# Reading an ArsR surface through minibinder substitutions

A lone histidine supplies the only aromatic ring in this binding site on an ArsR family transcriptional regulator from Pseudomonadota. It sits on a helix among alanines and leucines, with a lysine toward one end and largely polar strands alongside.

Target sequence: MASADIAFDDAARCLAELGHPHRLQIFQLLIRAGDTGLAVGEIQRQLGIPKSTLAHHLAQLLAAGLMTQEREGRVQRCRIAAARASAFINFFVTGCEGLPGIEHLPV

Starting minibinder, 67 residues: MTLLEKLDRWAEIADEDPKMRKAGQLYLFDYEERDEEDALEIARMFVAFAREEGSYETAERVAALFQ

Structure prediction before any mutation:
């Protein structure tokens, strides 16, 4: 069973981290990159933000479990944590069938 | 200590702490190009992050490099 039962406090942390425009942008970039991921330098070039700011945002995503990171020589490669990202999204969708106006929500 | 020596030592300190190893790699991305002002700013951010994550010894050791 995919991680449909993410803890409430865990889901709240994921929300807090993704509530920042840059972290949301990074999250979207990593989703699009899929299993290939992106090197930190590639993310920096696409966002055009200072290296210190990027490093902080990536560390926050890593700590929240929304991103994984592996060293490939001198390159740091970041990937979406697909199972956890899916569990986070499902936290909201799974319980919504009883809400007015959500009768046909695709899940 | 030179700036580069401080950054190298920071990398070693972070690598010794399993909780901070990957974060250290992110904060020290491409660090050989950093000037002193930039390095101090990033070090303060890393120290705050490490404290937030409960890695107090790591945070203190890195902070001491830039006293």
């Amino acid at each position: 069973m995919a991680s449909a039962d993410i803890a409430f406090d865990d889901a709240a942390r994921c929300l807090a981290e993704l509530g920042h425009p840059h972290r949301l942008q990074i999250f979207q970039l990593l989703i699009r990159a899929g299993d290939t991921g992106l090197a930190v330098g590639e993310i920096q070039r696409q966002l055009g933000i200072p290296k210190s700011t990027l490093a902080h945002h990536l560390a926050q995503l890593l700590a929240a479990g929304l991103m994984t990171q592996e060293r490939e020589g001198r390159v740091q490669r970041c990937r979406i944590a697909a199972a956890r990202a899916s569990a986070f999204i499902n936290f909201f969708v799974t319980g919504c069938e009883g809400l007015p106006g959500i009768e046909h929500l695709p899940v | 200590m030179t700036l580069l020596e401080k950054l190298d030592r920071w990398a070693e300190i972070a690598d010794e702490d399993p909780k901070m190893r990957k974060a250290g790699q992110l904060y020290l991305f491409d660090y050989e190009e950093r000037d002193e002002e930039d390095a101090l700013e990033i070090a303060r951010m890393f120290v705050a992050f490490a404290r937030e994550e409960g890695s107090y010894e790591t945070a203190e050791r890195v902070a001491a490099l830039f006293q």

The binder meets that histidine, target H56, and its surroundings with helix 2, helix 3 and the loop between them. All structures and binding outcomes here come from computation, not measurement. Each variant is built on the best design so far, called the reference, and compared with it. Substitutions are always in the binder.

## Y27F

Y27, on binder helix 2, lies against target A55, H56 and A59 and hydrogen bonds to the histidine. What happens without its hydroxyl?

Prediction: The variant ranks about the same, and the reference stays. F27 loses the hydrogen bond but keeps those neighbors, while binder L26 gains contact with target A59. In this background, the ring seems to suffice.

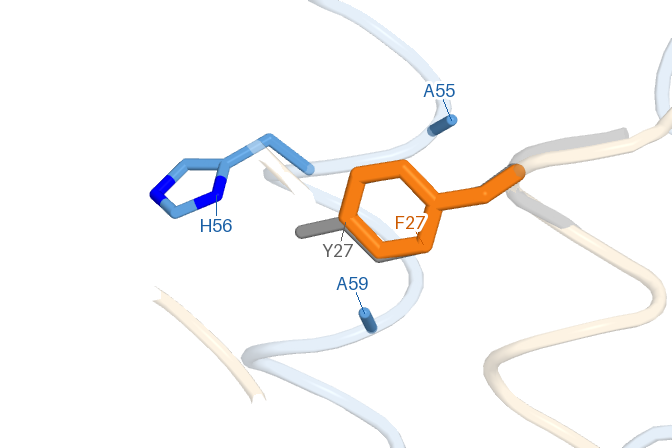
Y27F beside target A55, H56 and A59, with the old side chain gray, the new one orange and target residues blue. Dashes in these pictures mark polar contacts in a single prediction; some don't hold up in repeat predictions, and the text doesn't count them.

## E32D/F49L

Loop residue E32 forms a salt bridge with target R74, and F49 on helix 3 covers target A59 and A63. How do smaller side chains of similar chemistry fare?

Prediction: Predicted affinity is lower. The variant has no reliable pose, so shorter reach is only a possible explanation, and either substitution could be responsible.

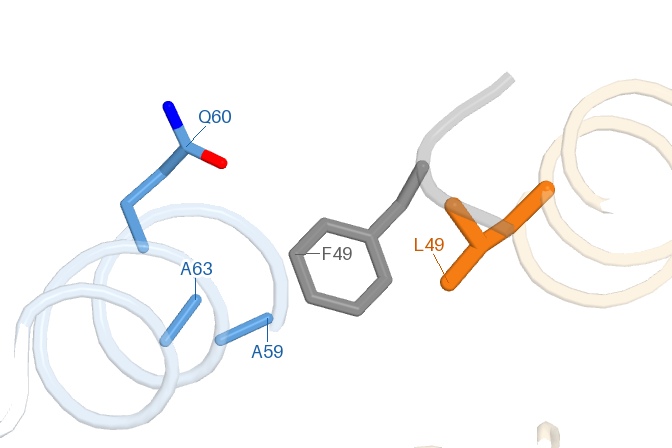
F49L near target A59, Q60 and A63.

## Q25R/I42T

Q25 on helix 2 hydrogen bonds to target Q69 and rests against R71 and Q76, while I42 on helix 3 touches target S52. What comes of adding a positive charge at one and a hydroxyl at the other?

Prediction: This variant ranks far higher and becomes the reference. T42 still touches target S52, and may suit that polar neighbor better than isoleucine does. R25 gives up the hydrogen bond and sits near the like charge of target R71, so the contacts do not readily explain the gain.

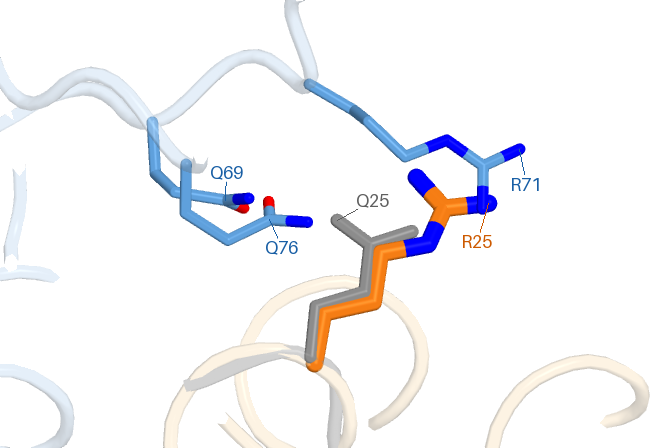
Q25R with target Q69, R71 and Q76.

## D30E

D30, in the binder loop, forms a salt bridge with target K51. Does an extra methylene matter?

Prediction: Predicted affinity increases, and D30E is carried forward. E30 keeps the salt bridge and also lies against the lysine, suggesting that its added length lets charge pairing and packing work together.

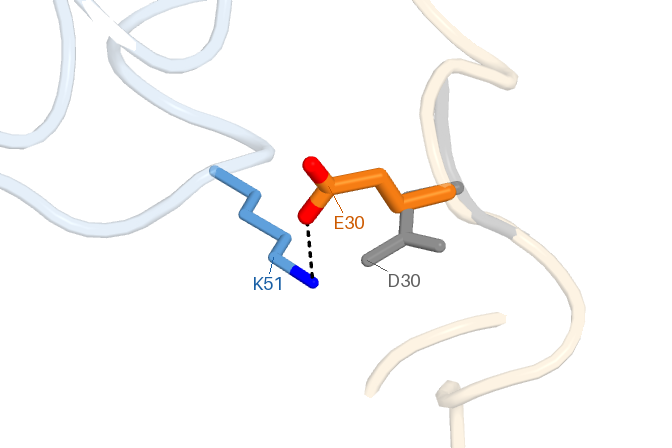
D30E next to target K51.

## Y27F/F29A

Binder Y27 hydrogen bonds to target H56, and loop residue F29 contacts target V40, Q44 and K51. What if the first loses its hydroxyl and the second its ring?

Prediction: The calculation strongly disfavors the pair. F27 keeps its packing without the hydrogen bond, A29 touches target V40 and Q76, and binder E30 no longer packs against target K51. The missing ring probably matters, since alanine cannot span the valine and the lysine's hydrocarbon stem, though Y27F may contribute.

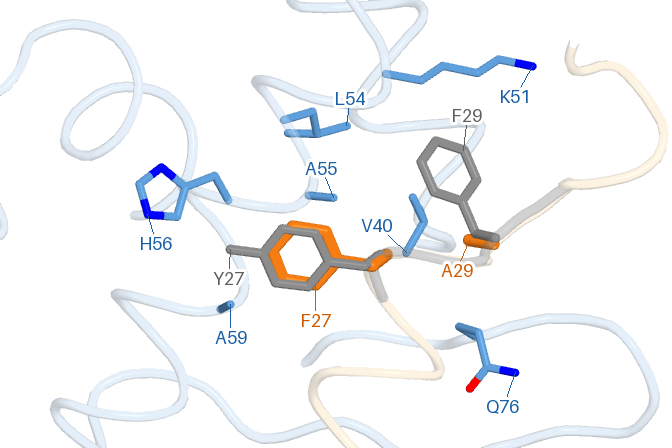
Y27F/F29A among target V40, K51, A55, H56, A59 and Q76.

## F49N/E53Y

On helix 3, F49 covers target A59 and A63, and E53 pairs with target R13. Can the helix take an amide at 49 and a ring at 53?

Prediction: The variant is a far poorer predicted binder, with no dependable placement on the target. Asparagine is plausibly a poor partner for alanine methyl groups, but the salt bridge is removed at the same time.

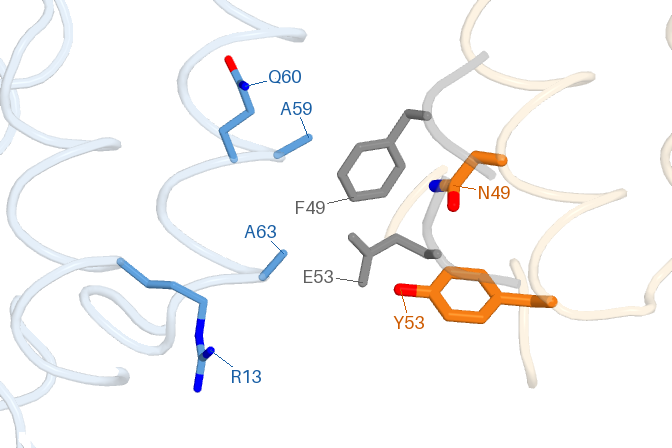
F49N/E53Y with target R13, A59, Q60 and A63.

## K22F/F49D

K22 on helix 2 leans on target Q69 and hydrogen bonds to its backbone. What follows when it becomes aromatic while F49, over target A59 and A63, becomes acidic?

Prediction: Predicted affinity decreases sharply, and the pose is uncertain. Either substitution could hurt: a phenylalanine side chain cannot donate the hydrogen bond, and aspartate would bring charge to a nonpolar patch.

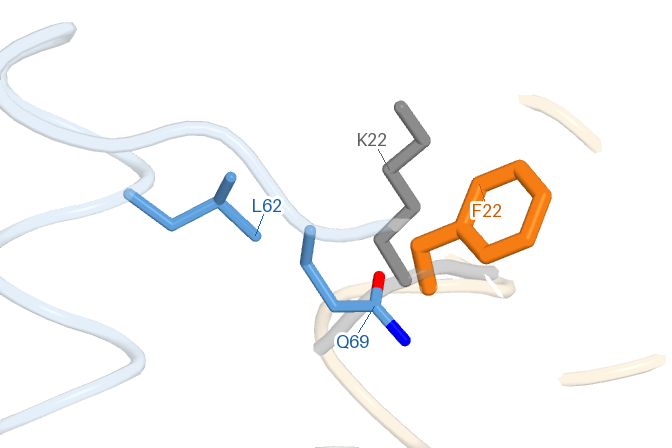
K22F beside target L62 and Q69.

## L26F/R34K

L26 on helix 2 nestles against target L58 and Q69, and loop residue R34 touches target K51. How does a bulkier hydrophobe do alongside a different positive side chain?

Prediction: It ranks far lower. No trustworthy pose emerges, so crowding at position 26 is a guess, and the role of R34K cannot be separated.

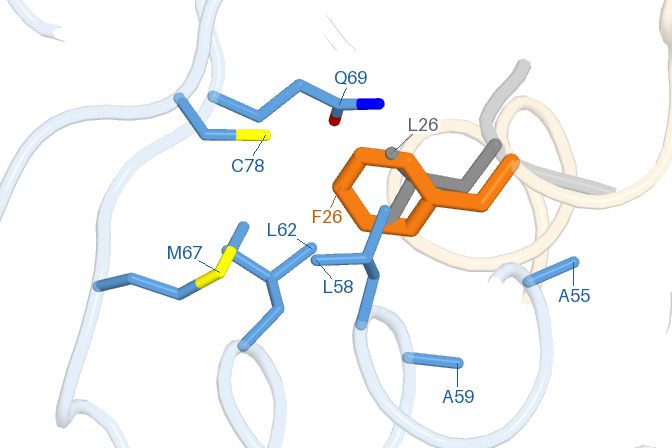
L26F amid target L58, L62, M67, Q69 and C78.

## K22R/L26F

Binder K22 bonds to the backbone of target Q69, and L26 touches target L58 and Q69. What if phenylalanine at 26 comes with arginine at 22?

Prediction: Predicted affinity is much lower. F26 reaches target V40, A55, L58, A59, L62, M67, Q69 and C78, and binder F49 picks up target Q60. R22 touches target Q69 but lacks the backbone bond. With both L26F variants faring badly, the ring's many neighbors may signal crowding more than a good fit.

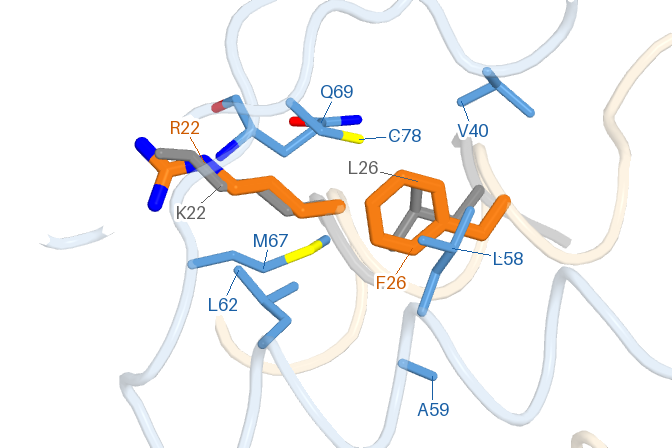
K22R/L26F with target V40, L58, L62, M67, Q69 and C78.

## Y27V/F29E

Binder Y27 covers target A55, H56 and A59, while F29 meets target V40, Q44 and K51. Can valine and glutamate stand in for these rings?

Prediction: The variant is heavily disfavored by the calculation and cannot be placed with confidence. Losing both rings probably strips away much of the binder's packing surface.

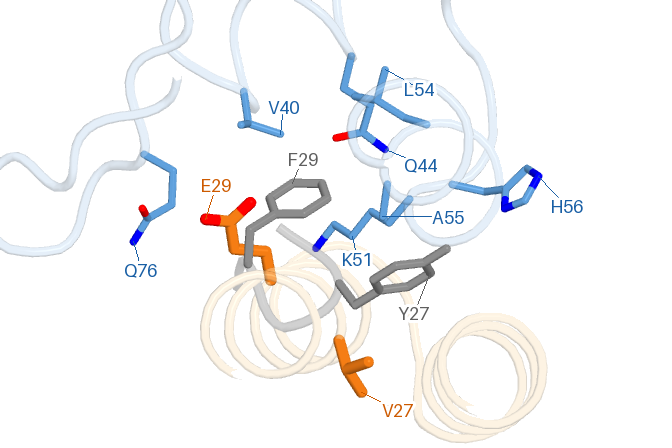
Y27V/F29E laid onto the earlier design's pose, near target V40, Q44, K51, A55 and H56.

## Y27F with R25, E30 and T42

In the current reference, binder Y27 still hydrogen bonds to target H56. What does removing only the hydroxyl do here?

Prediction: Predicted affinity decreases. F27 stays against target A55, H56 and A59, so the lost bond is the likely cost. The same substitution is neutral in the starting design, where a new contact from binder L26 may compensate: an effect can depend on its background.

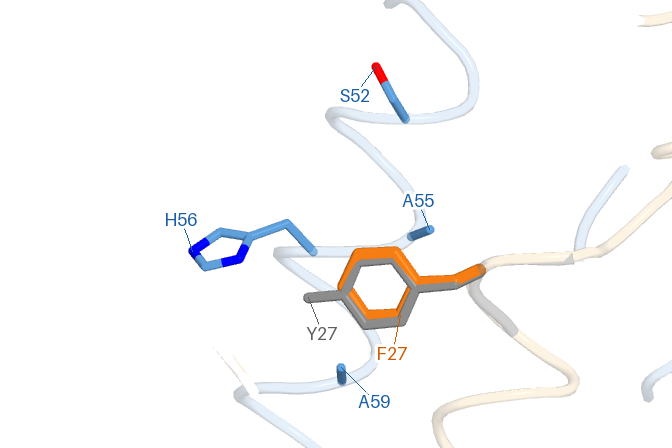
Y27F with target S52, A55, H56 and A59.

## E32Q/R34E

In the binder loop, E32 pairs with target R74 and R34 rests on target K51. What happens when one charge is neutralized and the other reversed?

Prediction: This is a much poorer predicted binder. Neither new residue keeps a lasting contact with the target, although binder E52 gains a hydrogen bond to target Q60. The cost may lie in the lost contacts or in rearranging the charges of an already acidic loop.

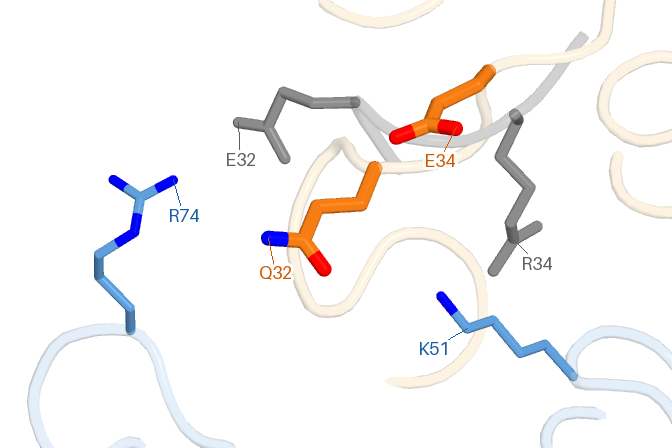
E32Q/R34E near target K51 and R74.

## R25S/E41H

Binder R25 lies against target R71 and Q76 despite the like charge, and E41 on helix 3 grazes target S52. How do serine and histidine compare?

Prediction: The variant ranks lower. S25 hydrogen bonds to target R71 and touches Q76, while H41 only brushes target S52. Trading repulsion for a hydrogen bond looks helpful, so the contacts leave this result unexplained.

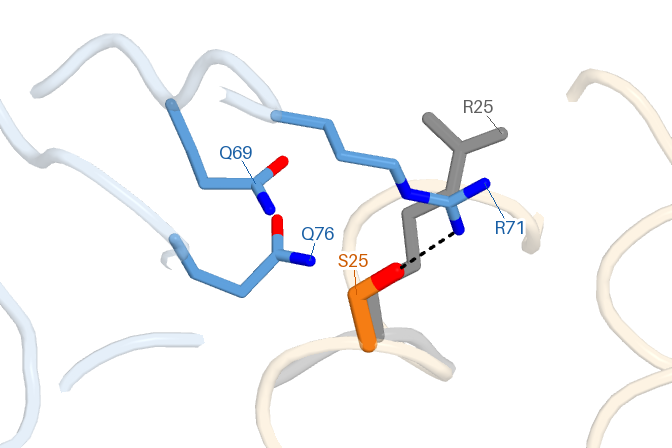
R25S beside target Q69, R71 and Q76.

## R34F/E53H

Binder R34 contacts target K51, and E53 forms a salt bridge with target R13. What if rings replace both charged side chains?

Prediction: The calculation favors this variant, making it the reference. F34 has only a glancing contact with target K51, H53 settles against target A63, and binder F29 gains target G41. Less positive charge near the lysine could help, as could the new packing, but neither substitution is tested alone.

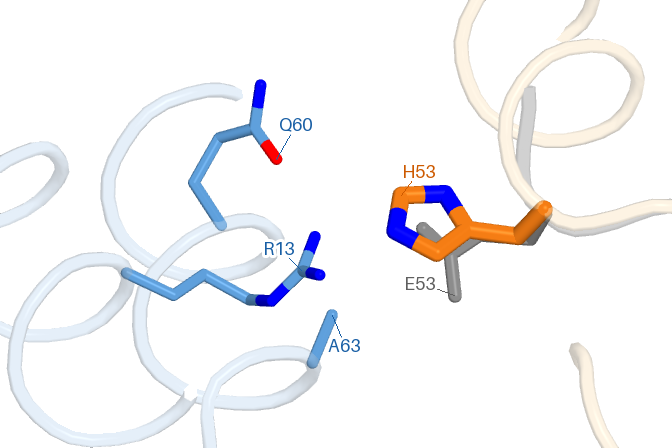
E53H with target R13, Q60 and A63.

## F49V/H53F

Binder F49 covers target A59 and A63, and H53 shares the latter alanine. Can valine at 49 work with phenylalanine at 53?

Prediction: Predicted affinity is far lower. F53 keeps target A63, but V49 leaves the alanines and merely skims target H56 and Q60. Binder E41 gains packing and a hydrogen bond with target S52, while E30 loses its packing on target K51. A ring at 53 apparently cannot replace one at 49.

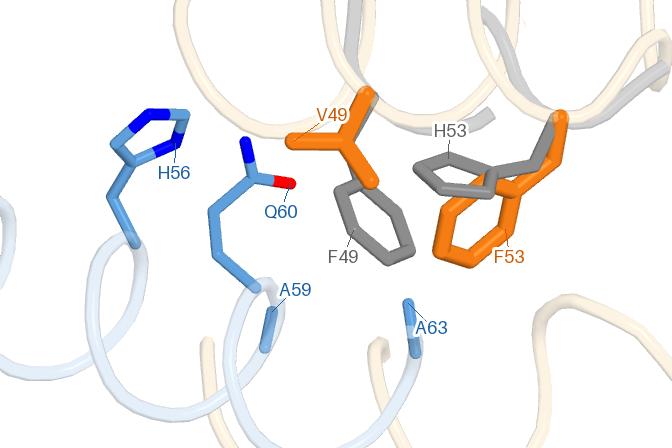
F49V/H53F near target H56, A59, Q60 and A63.

## A48G

A48 on helix 3 makes no consistent contact with the target. Does its methyl group count?

Prediction: Predicted affinity is essentially unchanged, and the reference keeps alanine. G48 also stays clear of the target, while binder L26 gains contact with target A59. Glycine can destabilize helices, but no clear penalty appears here.

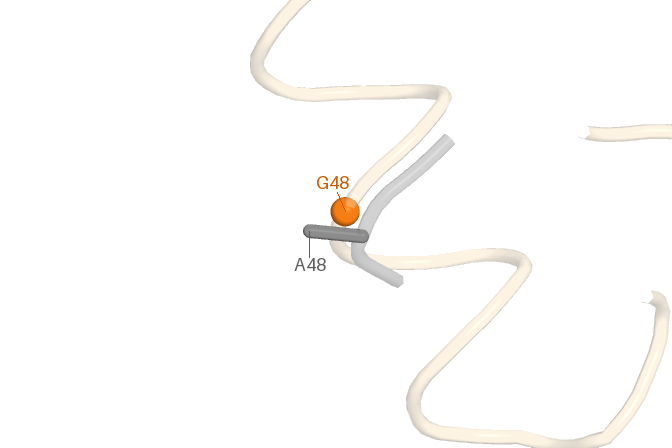
A48G, with no target residue close enough to draw.

## K22H/R25Y

Binder K22 now pairs with target E70 as well as bonding to the backbone of Q69. R25 touches target Q76 and sits near R71. How do rings fare at both positions?

Prediction: The pair ranks lower. H22 hydrogen bonds to target Q69, Y25 lies against target Q69 and R71, and binder L26 adds target A59. These contacts may not repay the loss of the lysine's salt bridge and backbone bond.

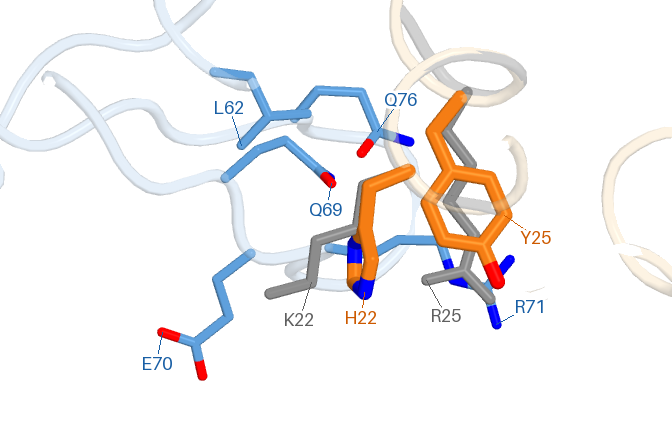
K22H/R25Y with target Q69, E70, R71 and Q76.

## L26V/M45H

Binder L26 contacts target L58 and Q69, and M45 on helix 3 lies across target S52 and H56. What do a shorter hydrophobe and a polar ring do?

Prediction: Predicted affinity decreases steeply. Both new residues keep the old neighbors, V26 adds target A55, and binder E41 meets target S52. However, binder K22 loses its hold on target Q69, and R25 leaves target Q76. Valine may shift how helix 2 sits, though M45H could share the blame.

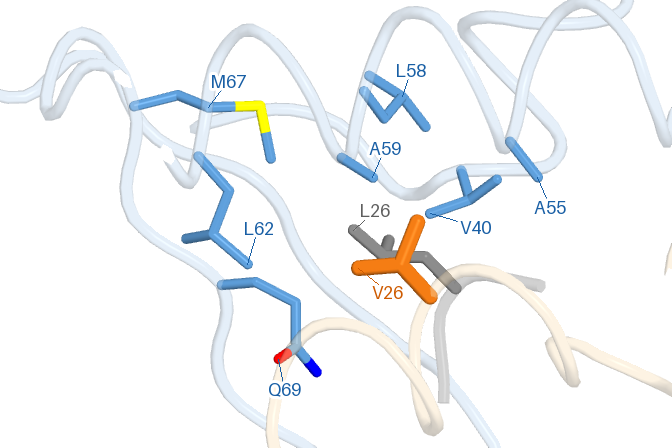
L26V among target A55, L58, L62, M67 and Q69.

## The overall best: Q25R/D30E/R34F/I42T/E53H

This design ranks far higher than the start, and its interface is predicted with confidence.

Final sequence: MTLLEKLDRWAEIADEDPKMRKAGRLYLFEYEEFDEEDALETARMFVAFAREHGSYETAERVAALFQ

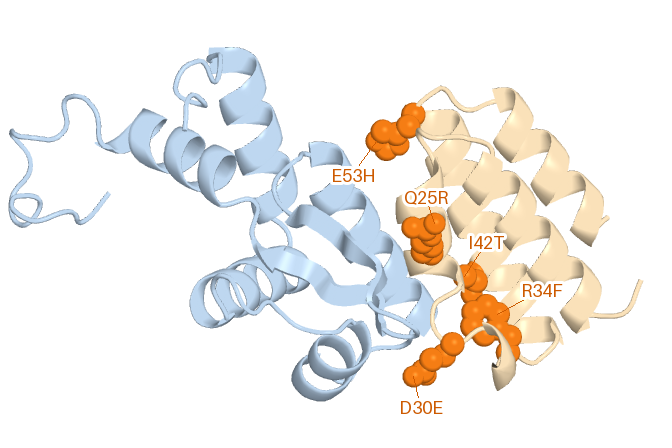
The final complex, with the target pale blue, the binder pale orange and side chains that differ from the start as orange spheres.

## What this target wants from a binder

The predictions favor hydrophobic side chains of the right size. On the binder, that means leucine at 26 against target L58, tyrosine at 27 bonding to target H56, phenylalanine at 29 across target V40, G41 and K51, and phenylalanine at 49 over target A59 and A63. Methionine at 45 adds packing on target S52 and H56.

Around that core, they favor lysine at 22 for target Q69 and E70, and an acidic loop for target K51, which binder E30 and E33 both engage. Glutamate over aspartate at 30 is the only gain traced to a single substitution. Binder R25 with T42, and F34 with H53, are favored as pairs.

The calculation disfavors variants that resize binder L26, remove the ring from F29 or F49, or replace K22 or E32, although all that evidence comes from paired substitutions. It also argues for keeping the hydroxyl of Y27. Above all, the predictions discourage chasing contacts for their own sake, since a variant can touch more of this target and still rank far lower.